User: Which surface of the bacterial RNA-binding protein KhpA is this nanobody meant to cover?

Target: MPELVRTIVQALADQPDAVAVTELDRGRMKVIQLKVSSEDLGRVIGRDGRVANAIRALLDAAPGHDRWKLEIVD

Starting nanobody: QVQLQESGGGLVQAGGSLRLSCAASGRTFDIELMGWFRQAPGKEREFVATIRLYTGKPYYTDSVKGRFTISRDNAKNTVYLQMNSLKPDDTAVYYCAALGFDYSYGKDAKYYQYWGQGTQVTVSS

Predicted complex (target, then binder):
């Protein structure tokens, strides 16, 4: 899942080399921490959160037993 | 699918205090960040404070630091804004807002998915 998020976000970003994805294990869930350049926040989050919520929907549909959460850090 | 309802607004003299409440209902497990924005007449809506629901970590705009405190009551699905040392410049309609994902600052209103209807706060001199 982290590699999928990284691939999607790098495709959206003007600065794909600034995209960082970190996985944290919180026991019953896993957190994907996503960092992008400040210029790319608008592309990655989208108006009304539409892009970030689409990424969350993909994570919710992920196969397997893991629960995934998205966190955006600047 | 999430409804937000503000309460606790009113008229208060400068130096006074108010406590705003925002009750969330519906699919409340879908929200990760809640906060407050305000809009004075003729001005754009501005960020006041947010709280990350998982960690409880708050973030404030500079003009309210030390005067306002945001908190959460998990049992009631409610977020509070304790407003102390109120000034006439704090007069605005206060809006509760929520996001479905965690975001470190949360200051940009354009990213928020859910909004309350607003509660009026008026601070007289």
């Amino acid at each position: 899942m982290p590699e999928l998020v990284r691939t999607i976000v790098q495709a959206l970003a003007d600065q794909p080399d600034a995209v960082a994805v970190t996985e944290l294990d919180r026991g019953r869930m896993k957190v994907i921490q996503l960092k992008v350049s400040s210029e790319d926040l608008g592309r990655v989050i989208g108006r009304d959160g539409r892009v970030a919520n689409a990424i969350r929907a993909l994570l919710d549909a992920a196969p397997g037993h893991d629960r995934w959460k998205l966190e955006i850090v600047d | 699918q999430v409804q937000l309802q503000e309460s606790g607004g009113g008229l208060v003299q400068a130096g006074g205090s108010l406590r705003l409440s925002c009750a969330a209902s519906g699919r409340t497990f879908d929200i990760e960040l809640m906060g407050w924005f305000r809009q004075a007449p003729g001005k754009e809506r501005e960020f006041v404070a947010t709280i990350r629901l998982y960690t409880g970590k708050p973030y404030y705009t500079d003009s309210v630091k030390g005067r306002f405190t945001i908190s959460r009551d998990n049992a009631k699905n409610t977020v509070y804004l304790q407003m102390n040392s109120l000034k006439p410049d704090d007069t605005a309609v206060y809006y509760c807002a929520a996001l479905g994902f965690d975001y470190s600052y949360g200051k940009d209103a354009k990213y928020y998915q859910y909004w309350g209807q607003g509660t009026q706060v008026t601070v007289s001199s």

Model: The site spans a helical stretch, the loop within it and the neighboring strands. All structures and effects here come from a prediction model, and real binding may differ. Numbering is sequential along each chain, without an antibody scheme. Every substitution is in the binder and is judged against the baseline, the best design so far. The starting nanobody has no reliable pose, so its contacts are unknown.

User: True or false: D102I/Y111K, both in CDR3, would boost affinity.

Model: False; predicted affinity goes down. The pose remains uncertain, so no contacts explain the drop.

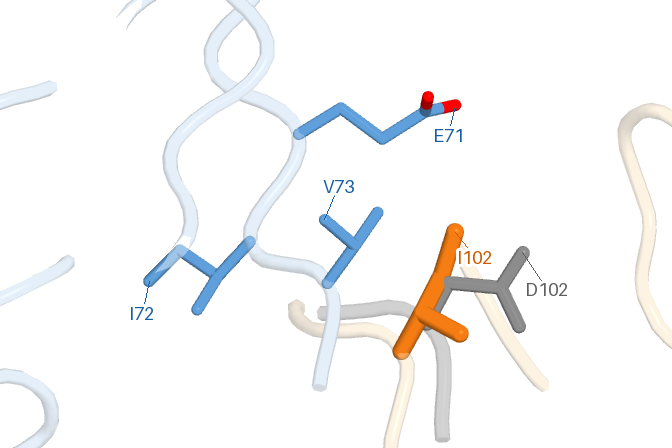
D102I near target Glu71, Ile72 and Val73, with the old binder laid onto the new pose, the old side chain gray, the new orange and target residues blue. Only one of the repeated predictions is pictured each time, with dashes for its possible hydrogen bonds; the discussion ignores those that don't recur across predictions.

User: Does Y105R/Y111D, replacing CDR3 tyrosines with charged residues, hurt binding?

Model: Yes, it hurts predicted binding. Again no dependable interface emerges to show why.

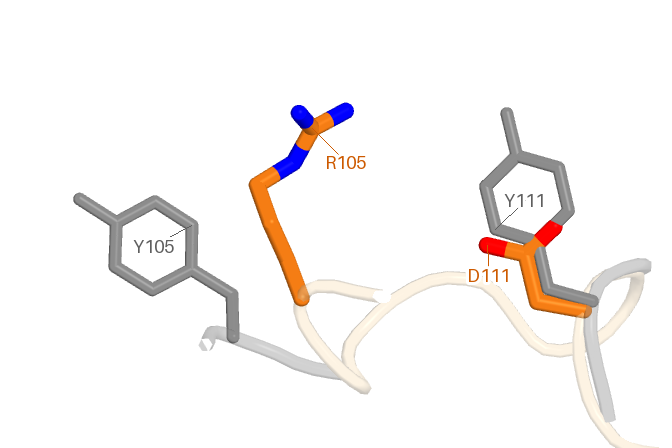
Y105R/Y111D, with the old binder laid onto the new pose and no target residue close enough to draw.

User: Should R52E/K110L/Y111D, which makes CDR2 and CDR3 more negative, be avoided?

Model: Yes, modelled binding drops, still without a settled pose. These losing designs all put a charge at binder position 111, though none tests that alone.

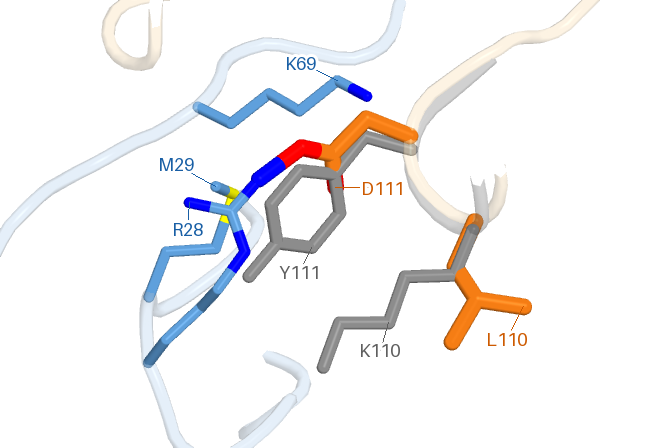
K110L and Y111D near target Arg28, Met29 and Lys69, with the old binder laid onto the new pose.

User: Briefly, what is the expected effect of D102Y/S104N/Y111F, all in CDR3?

Model: It is expected to enhance binding, and becomes the baseline. A credible pose appears. Binder Tyr102 makes backbone-to-backbone hydrogen bonds with target Leu70 and Ile72 and rests against Glu71. Binder Asn104 pairs with the backbone of target Ile72 and hydrogen-bonds to Asp74. Binder Phe111 lies on target Gly42, Ile45 and Gly46 and bonds backbone to backbone with Gly49.

CDR3 appears to run alongside the target's strand like an extra strand of sheet, while the phenyl ring covers a surface left open by glycines. No one substitution can take the credit.

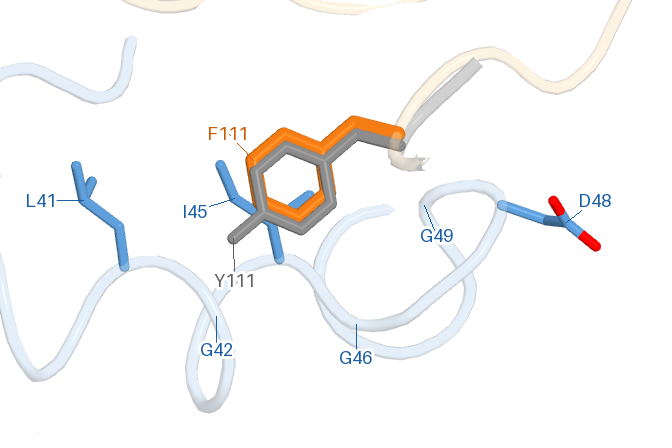
Y111F among target Leu41, Gly42, Ile45, Gly46, Asp48 and Gly49.

User: Binder Phe101 nestles among target Ile45, Gly49, Ala52, Arg56, Leu70 and Ile72, while binder Tyr102 follows the strand. Claim: F101S/Y102R binds about as well as the baseline.

Model: False; it is predicted to bind far worse, with no reliable pose. Serine probably leaves that largely hydrophobic pocket empty, although the arginine may contribute too.

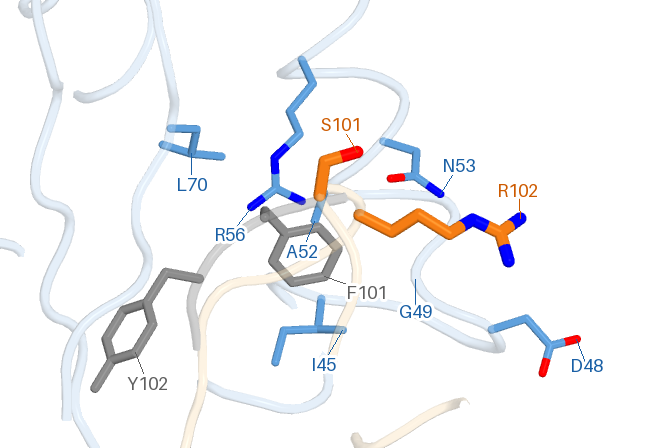
F101S/Y102R near target Ile45, Ala52, Arg56 and Leu70.

User: Binder Tyr103 touches target Leu41 and Ile45, and binder Asn104 bonds to target Ile72 and Asp74. True or false: Y103F/N104D would raise affinity.

Model: False; computed affinity falls and the pose becomes uncertain. The new aspartate may be repelled by target Asp74, or the tyrosine hydroxyl may be missed.

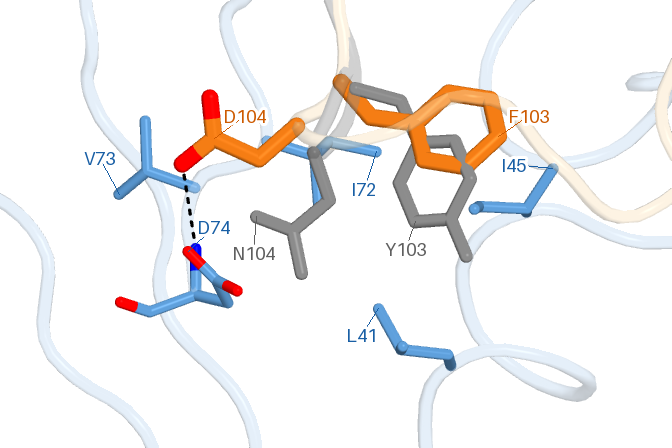
Y103F/N104D near target Leu41, Ile45, Ile72 and Asp74.

User: Binder Tyr54, in CDR2, leans on target Arg26, and binder Phe101 fills the pocket. Does Y54G/F101M hurt binding?

Model: Yes, severely in the prediction, and no clear pose survives. Glycine has no side chain to lay against the arginine, and flexible methionine may fill the pocket less well than a flat ring.

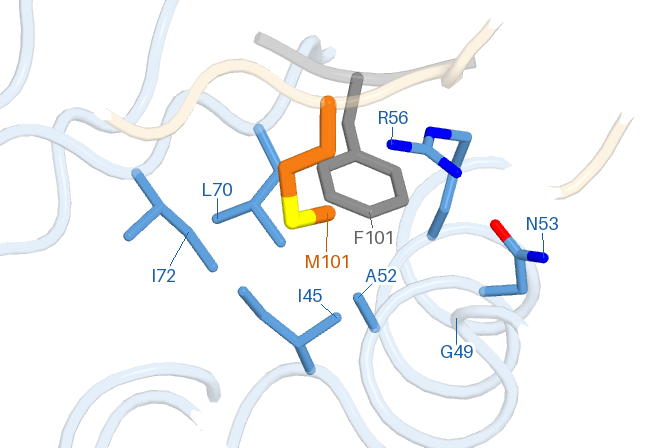
F101M among target Ile45, Ala52, Arg56, Leu70 and Ile72.

User: Binder Tyr102 and Asn104 pair with the target strand, and binder Lys110 bonds backbone to backbone with target Asp48. Should Y102N/N104E/K110N be avoided?

Model: Yes, expected binding drops and the placement turns unreliable. Side chains can matter even at backbone contacts: asparagine favors a strand less than tyrosine does, and glutamate may bring a like charge near target Asp74.

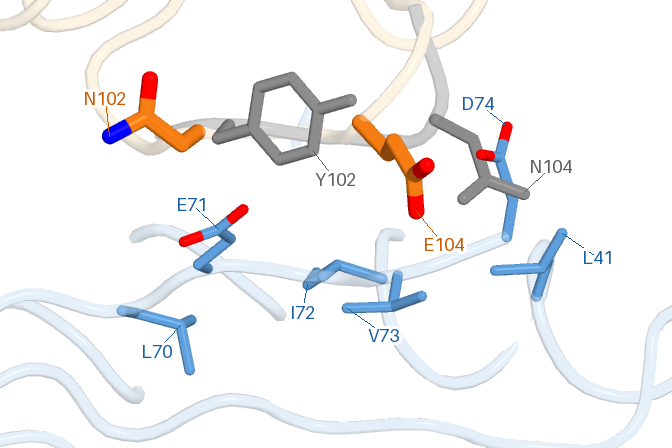
Y102N and N104E beside target Leu70, Glu71, Ile72 and Asp74.

User: The backbone of binder Gly100 bonds to target Arg56, while binder Tyr103 and Phe111 both touch target Ile45. What should G100E/Y103F/F111G do?

Model: It is expected to diminish binding greatly, leaving no trustworthy pose. Removing the ring at binder position 111 is a plausible cause, but the other changes could share the blame.

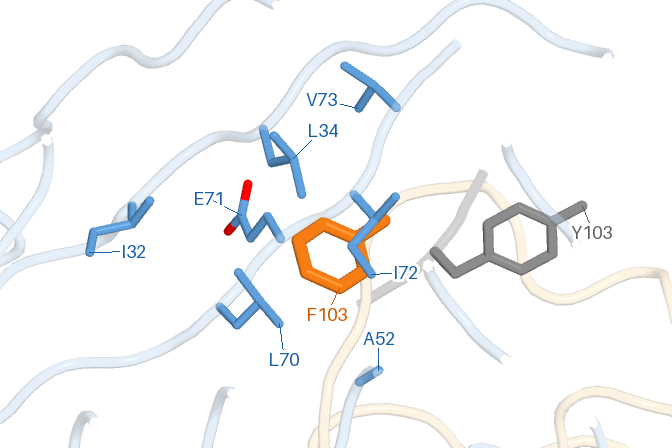
Y103F near target Leu70, Glu71 and Ile72, with the variant laid onto the earlier design's pose.

User: Binder Tyr103 sits on target Leu41 and Ile45, and binder Gln113, also in CDR3, hydrogen-bonds to target Asn53. Claim: Y103I/Q113L and the baseline bind about equally.

Model: False; the variant is modelled to bind worse, and its pose is unresolved. Leucine's side chain cannot form that hydrogen bond, and isoleucine may not reach as far as tyrosine.

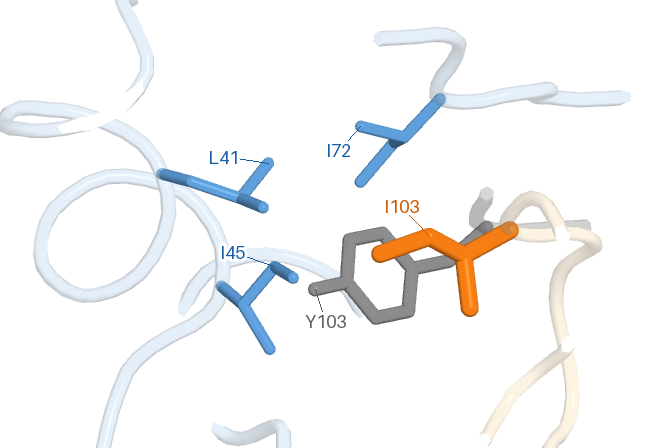
Y103I near target Leu41, Ile45 and Ile72.

User: True or false: Y102R/Y103I, replacing the binder tyrosines on the target's strand and helix, would boost affinity.

Model: False; predicted affinity falls steeply, with no firm pose. Arginine might seem a good partner for target Glu71, but both designs containing it at 102 fare badly. Losing the aromatic packing may cost more than a charge pair could return.

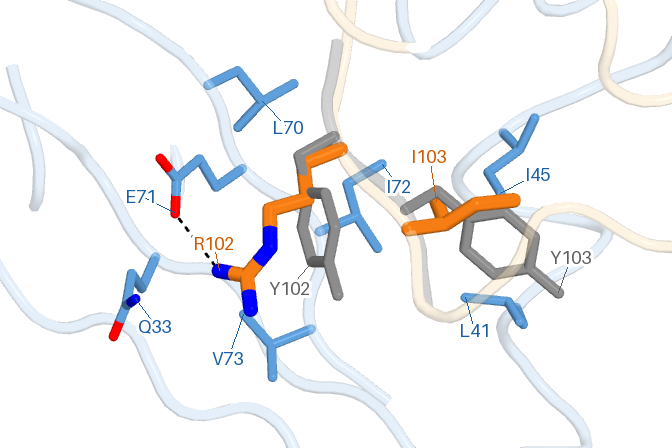
Y102R/Y103I near target Leu41, Ile45, Glu71 and Ile72.

User: Binder Phe29, in CDR1, lies against target Arg67, and binder Lys110 has its backbone bond to target Asp48. Does F29S/K110E hurt binding?

Model: No, it is predicted to help, and this becomes the baseline. Binder Ser29 makes a backbone hydrogen bond to target Lys69, and binder Glu110 keeps the bond to target Asp48. A smaller residue may let CDR1 settle differently. The glutamate might also suit nearby target Arg47, though no salt bridge appears. Either substitution could account for the gain.

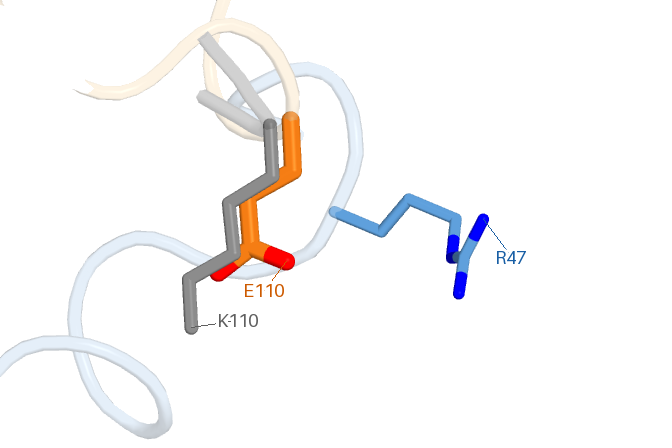
K110E near target Arg47.

User: With binder Ser29 bonded to target Lys69 and binder Phe101 in the pocket, should S29G/F101L be avoided?

Model: Yes, computed binding drops, although the pose holds. Binder Gly29 only grazes target Lys69. Binder Leu101 keeps target Ile45, Ala52, Leu70 and Ile72 and adds Glu71, but loses Gly49 and Arg56. Binder Tyr102 also loses its bond to target Leu70.

New salt bridges, from binder Arg27 to target Asp60 and binder Asp30 to target Arg56, do not compensate. Leucine seems to fill the pocket incompletely.

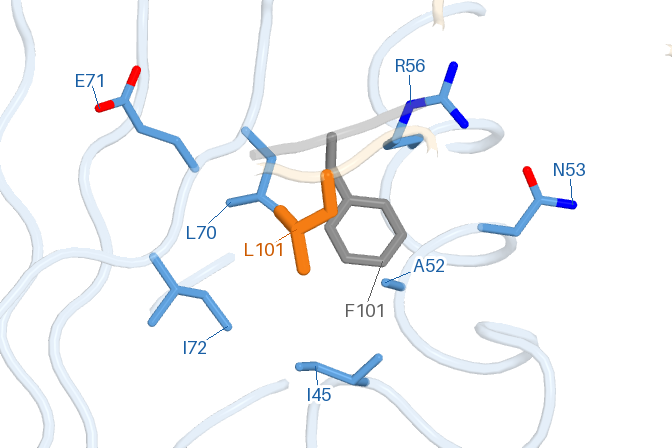
F101L among target Ile45, Ala52, Arg56, Leu70 and Ile72.

User: Binder Tyr102 pairs with the target strand, whereas binder Tyr112, in CDR3, just brushes target Asp48. What is the expected effect of Y102M/Y112R?

Model: It is expected to weaken binding sharply, and the pose is no longer reliable. The ring at 102 may again be missed, though Tyr112 could also be supporting the binder's own loop.

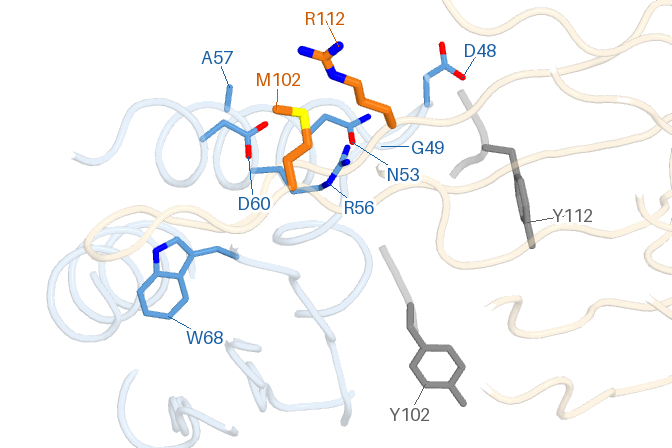
Y102M/Y112R with target Asp48, Asn53, Arg56 and Asp60, the variant laid onto the earlier design's pose.

User: In CDR1, binder Ser29 bonds to target Lys69 and binder Glu32 forms a salt bridge with it. Binder Phe101 occupies the pocket. Claim: S29N/E32R/F101Y binds about as well as the baseline.

Model: False; predicted binding is much worse, without a stable placement. Arginine would face a like charge at target Lys69, and tyrosine would push a hydroxyl into a greasy pocket. Both are plausible causes, and neither is isolated.

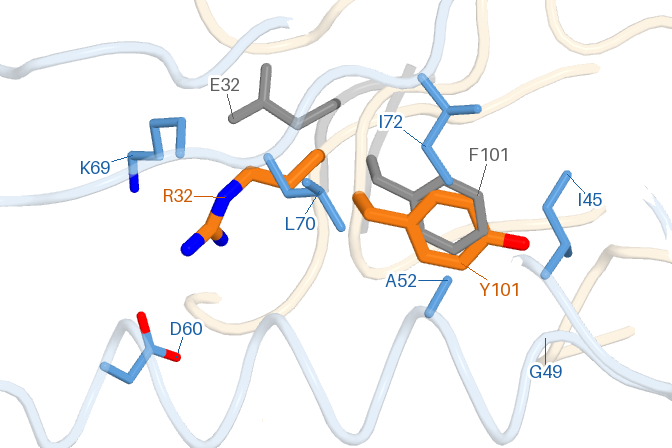
E32R and F101Y near target Ile45, Ala52, Lys69 and Leu70.

User: Binder Gly100 reaches target Arg56 through its backbone, and binder Tyr105 has no lasting target contact. True or false: G100Q/Y105R would boost affinity.

Model: True, predicted affinity rises greatly, making this the baseline. Binder Gln100 keeps the backbone bond to target Arg56, while its side chain lies along the arginine and hydrogen-bonds to it. Binder Arg105 forms a salt bridge with target Asp74, and binder Asp30 gains one with target Arg56.

Both substitutions plausibly put idle side-chain positions to work. Y105R also appears in an earlier losing design, so its value may depend on CDR3 already being seated.

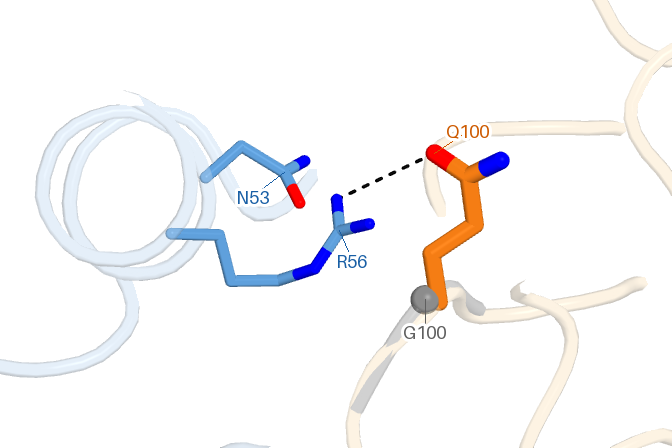
G100Q beside target Asn53 and Arg56.

User: Binder Asp30, in CDR1, now pairs with target Arg56, binder Tyr54 leans on target Arg26, and binder Tyr102 follows the strand. Does D30T/Y54L/Y102F hurt binding?

Model: Yes, modelled binding suffers heavily. Binder Thr30 scarcely reaches target Arg56, and binder Leu54 makes no steady contact. Binder Phe102 keeps target Glu71 and Ile72 but loses the bond to Leu70. Binder Gln100 also loses its side-chain hold on target Arg56, and binder Ser29 its bond to target Lys69.

Binder Tyr103 gains contact with target Leu41, and binder Asn104 with the backbone of target Asp74, but the loosened grip on the arginines probably outweighs this.

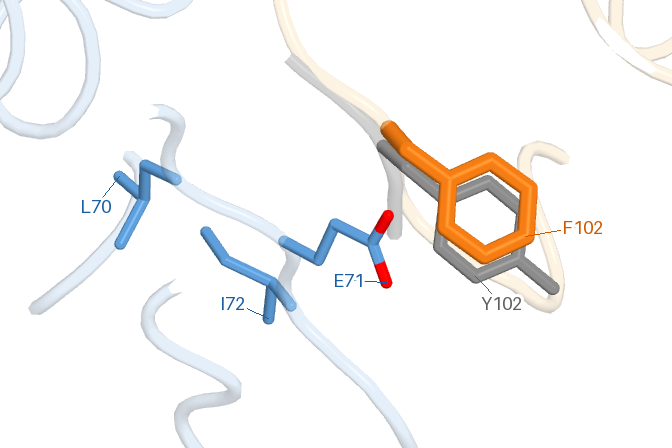
Y102F beside target Leu70, Glu71 and Ile72.

User: Binder Glu32 bridges target Arg26 and Lys69, binder Pro58 in CDR2 has no persistent contact, and binder Tyr103 now rests on target Ile45 and Ile72. Should E32V/P58T/Y103F be avoided?

Model: Yes, expected binding drops sharply and the pose becomes uncertain. Valine cannot form those salt bridges, a likely cause. Y103F also recurs in losing designs, but always alongside other changes.

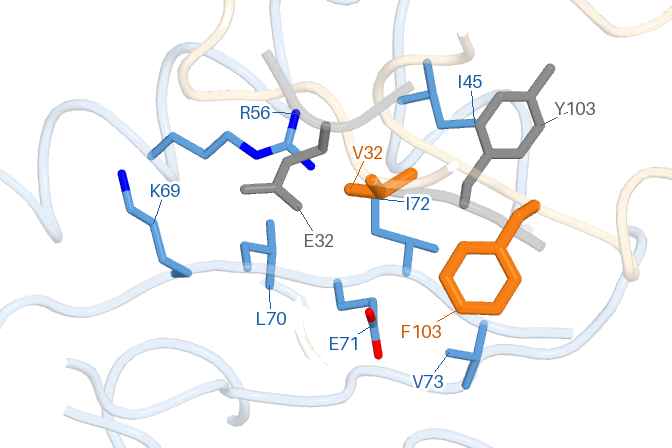
E32V and Y103F near target Ile45, Lys69 and Ile72.

User: Which design is best overall, and what does this target want?

Model: The best carries F29S/G100Q/D102Y/S104N/Y105R/K110E/Y111F. It has a confidently modelled interface and is predicted to bind far better than the start.

Final nanobody: QVQLQESGGGLVQAGGSLRLSCAASGRTSDIELMGWFRQAPGKEREFVATIRLYTGKPYYTDSVKGRFTISRDNAKNTVYLQMNSLKPDDTAVYYCAALQFYYNRGKDAEFYQYWGQGTQVTVSS

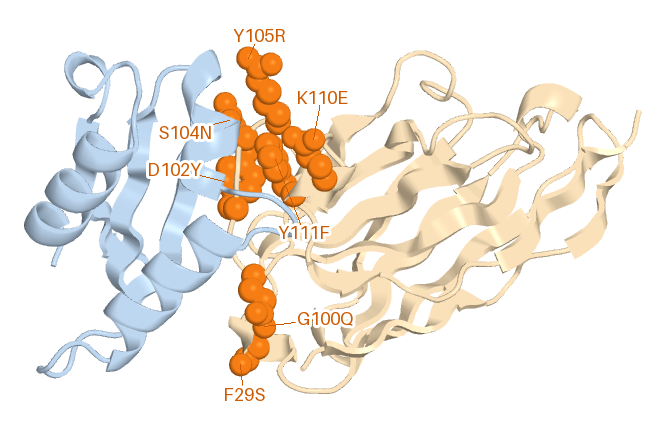
The whole final complex, with the target pale blue, the binder pale orange and side chains that differ from the start as orange spheres.

The predictions favor an aromatic CDR3 core. Binder Phe101 fills the pocket between the target's helices and strand, and binder Tyr103 and Phe111 cover target Ile45. Binder Tyr102 and Asn104 pair with the backbone of target Leu70 and Ile72.

Around that core, they favor matched polar partners: binder Gln100 and Asp30 for target Arg56, binder Glu32 for target Arg26 and Lys69, binder Arg105 for target Asp74, and binder Gln113 for target Asn53. Binder Tyr54 supplies a ring against target Arg26, binder Arg52 pairs with target Glu71, and a small serine at binder position 29 goes with a backbone bond to target Lys69.

They disfavor replacing the core rings, placing an acid at binder position 104, or removing the acids at 30 and 32. Because every design changes several residues, these preferences are inferred from combinations.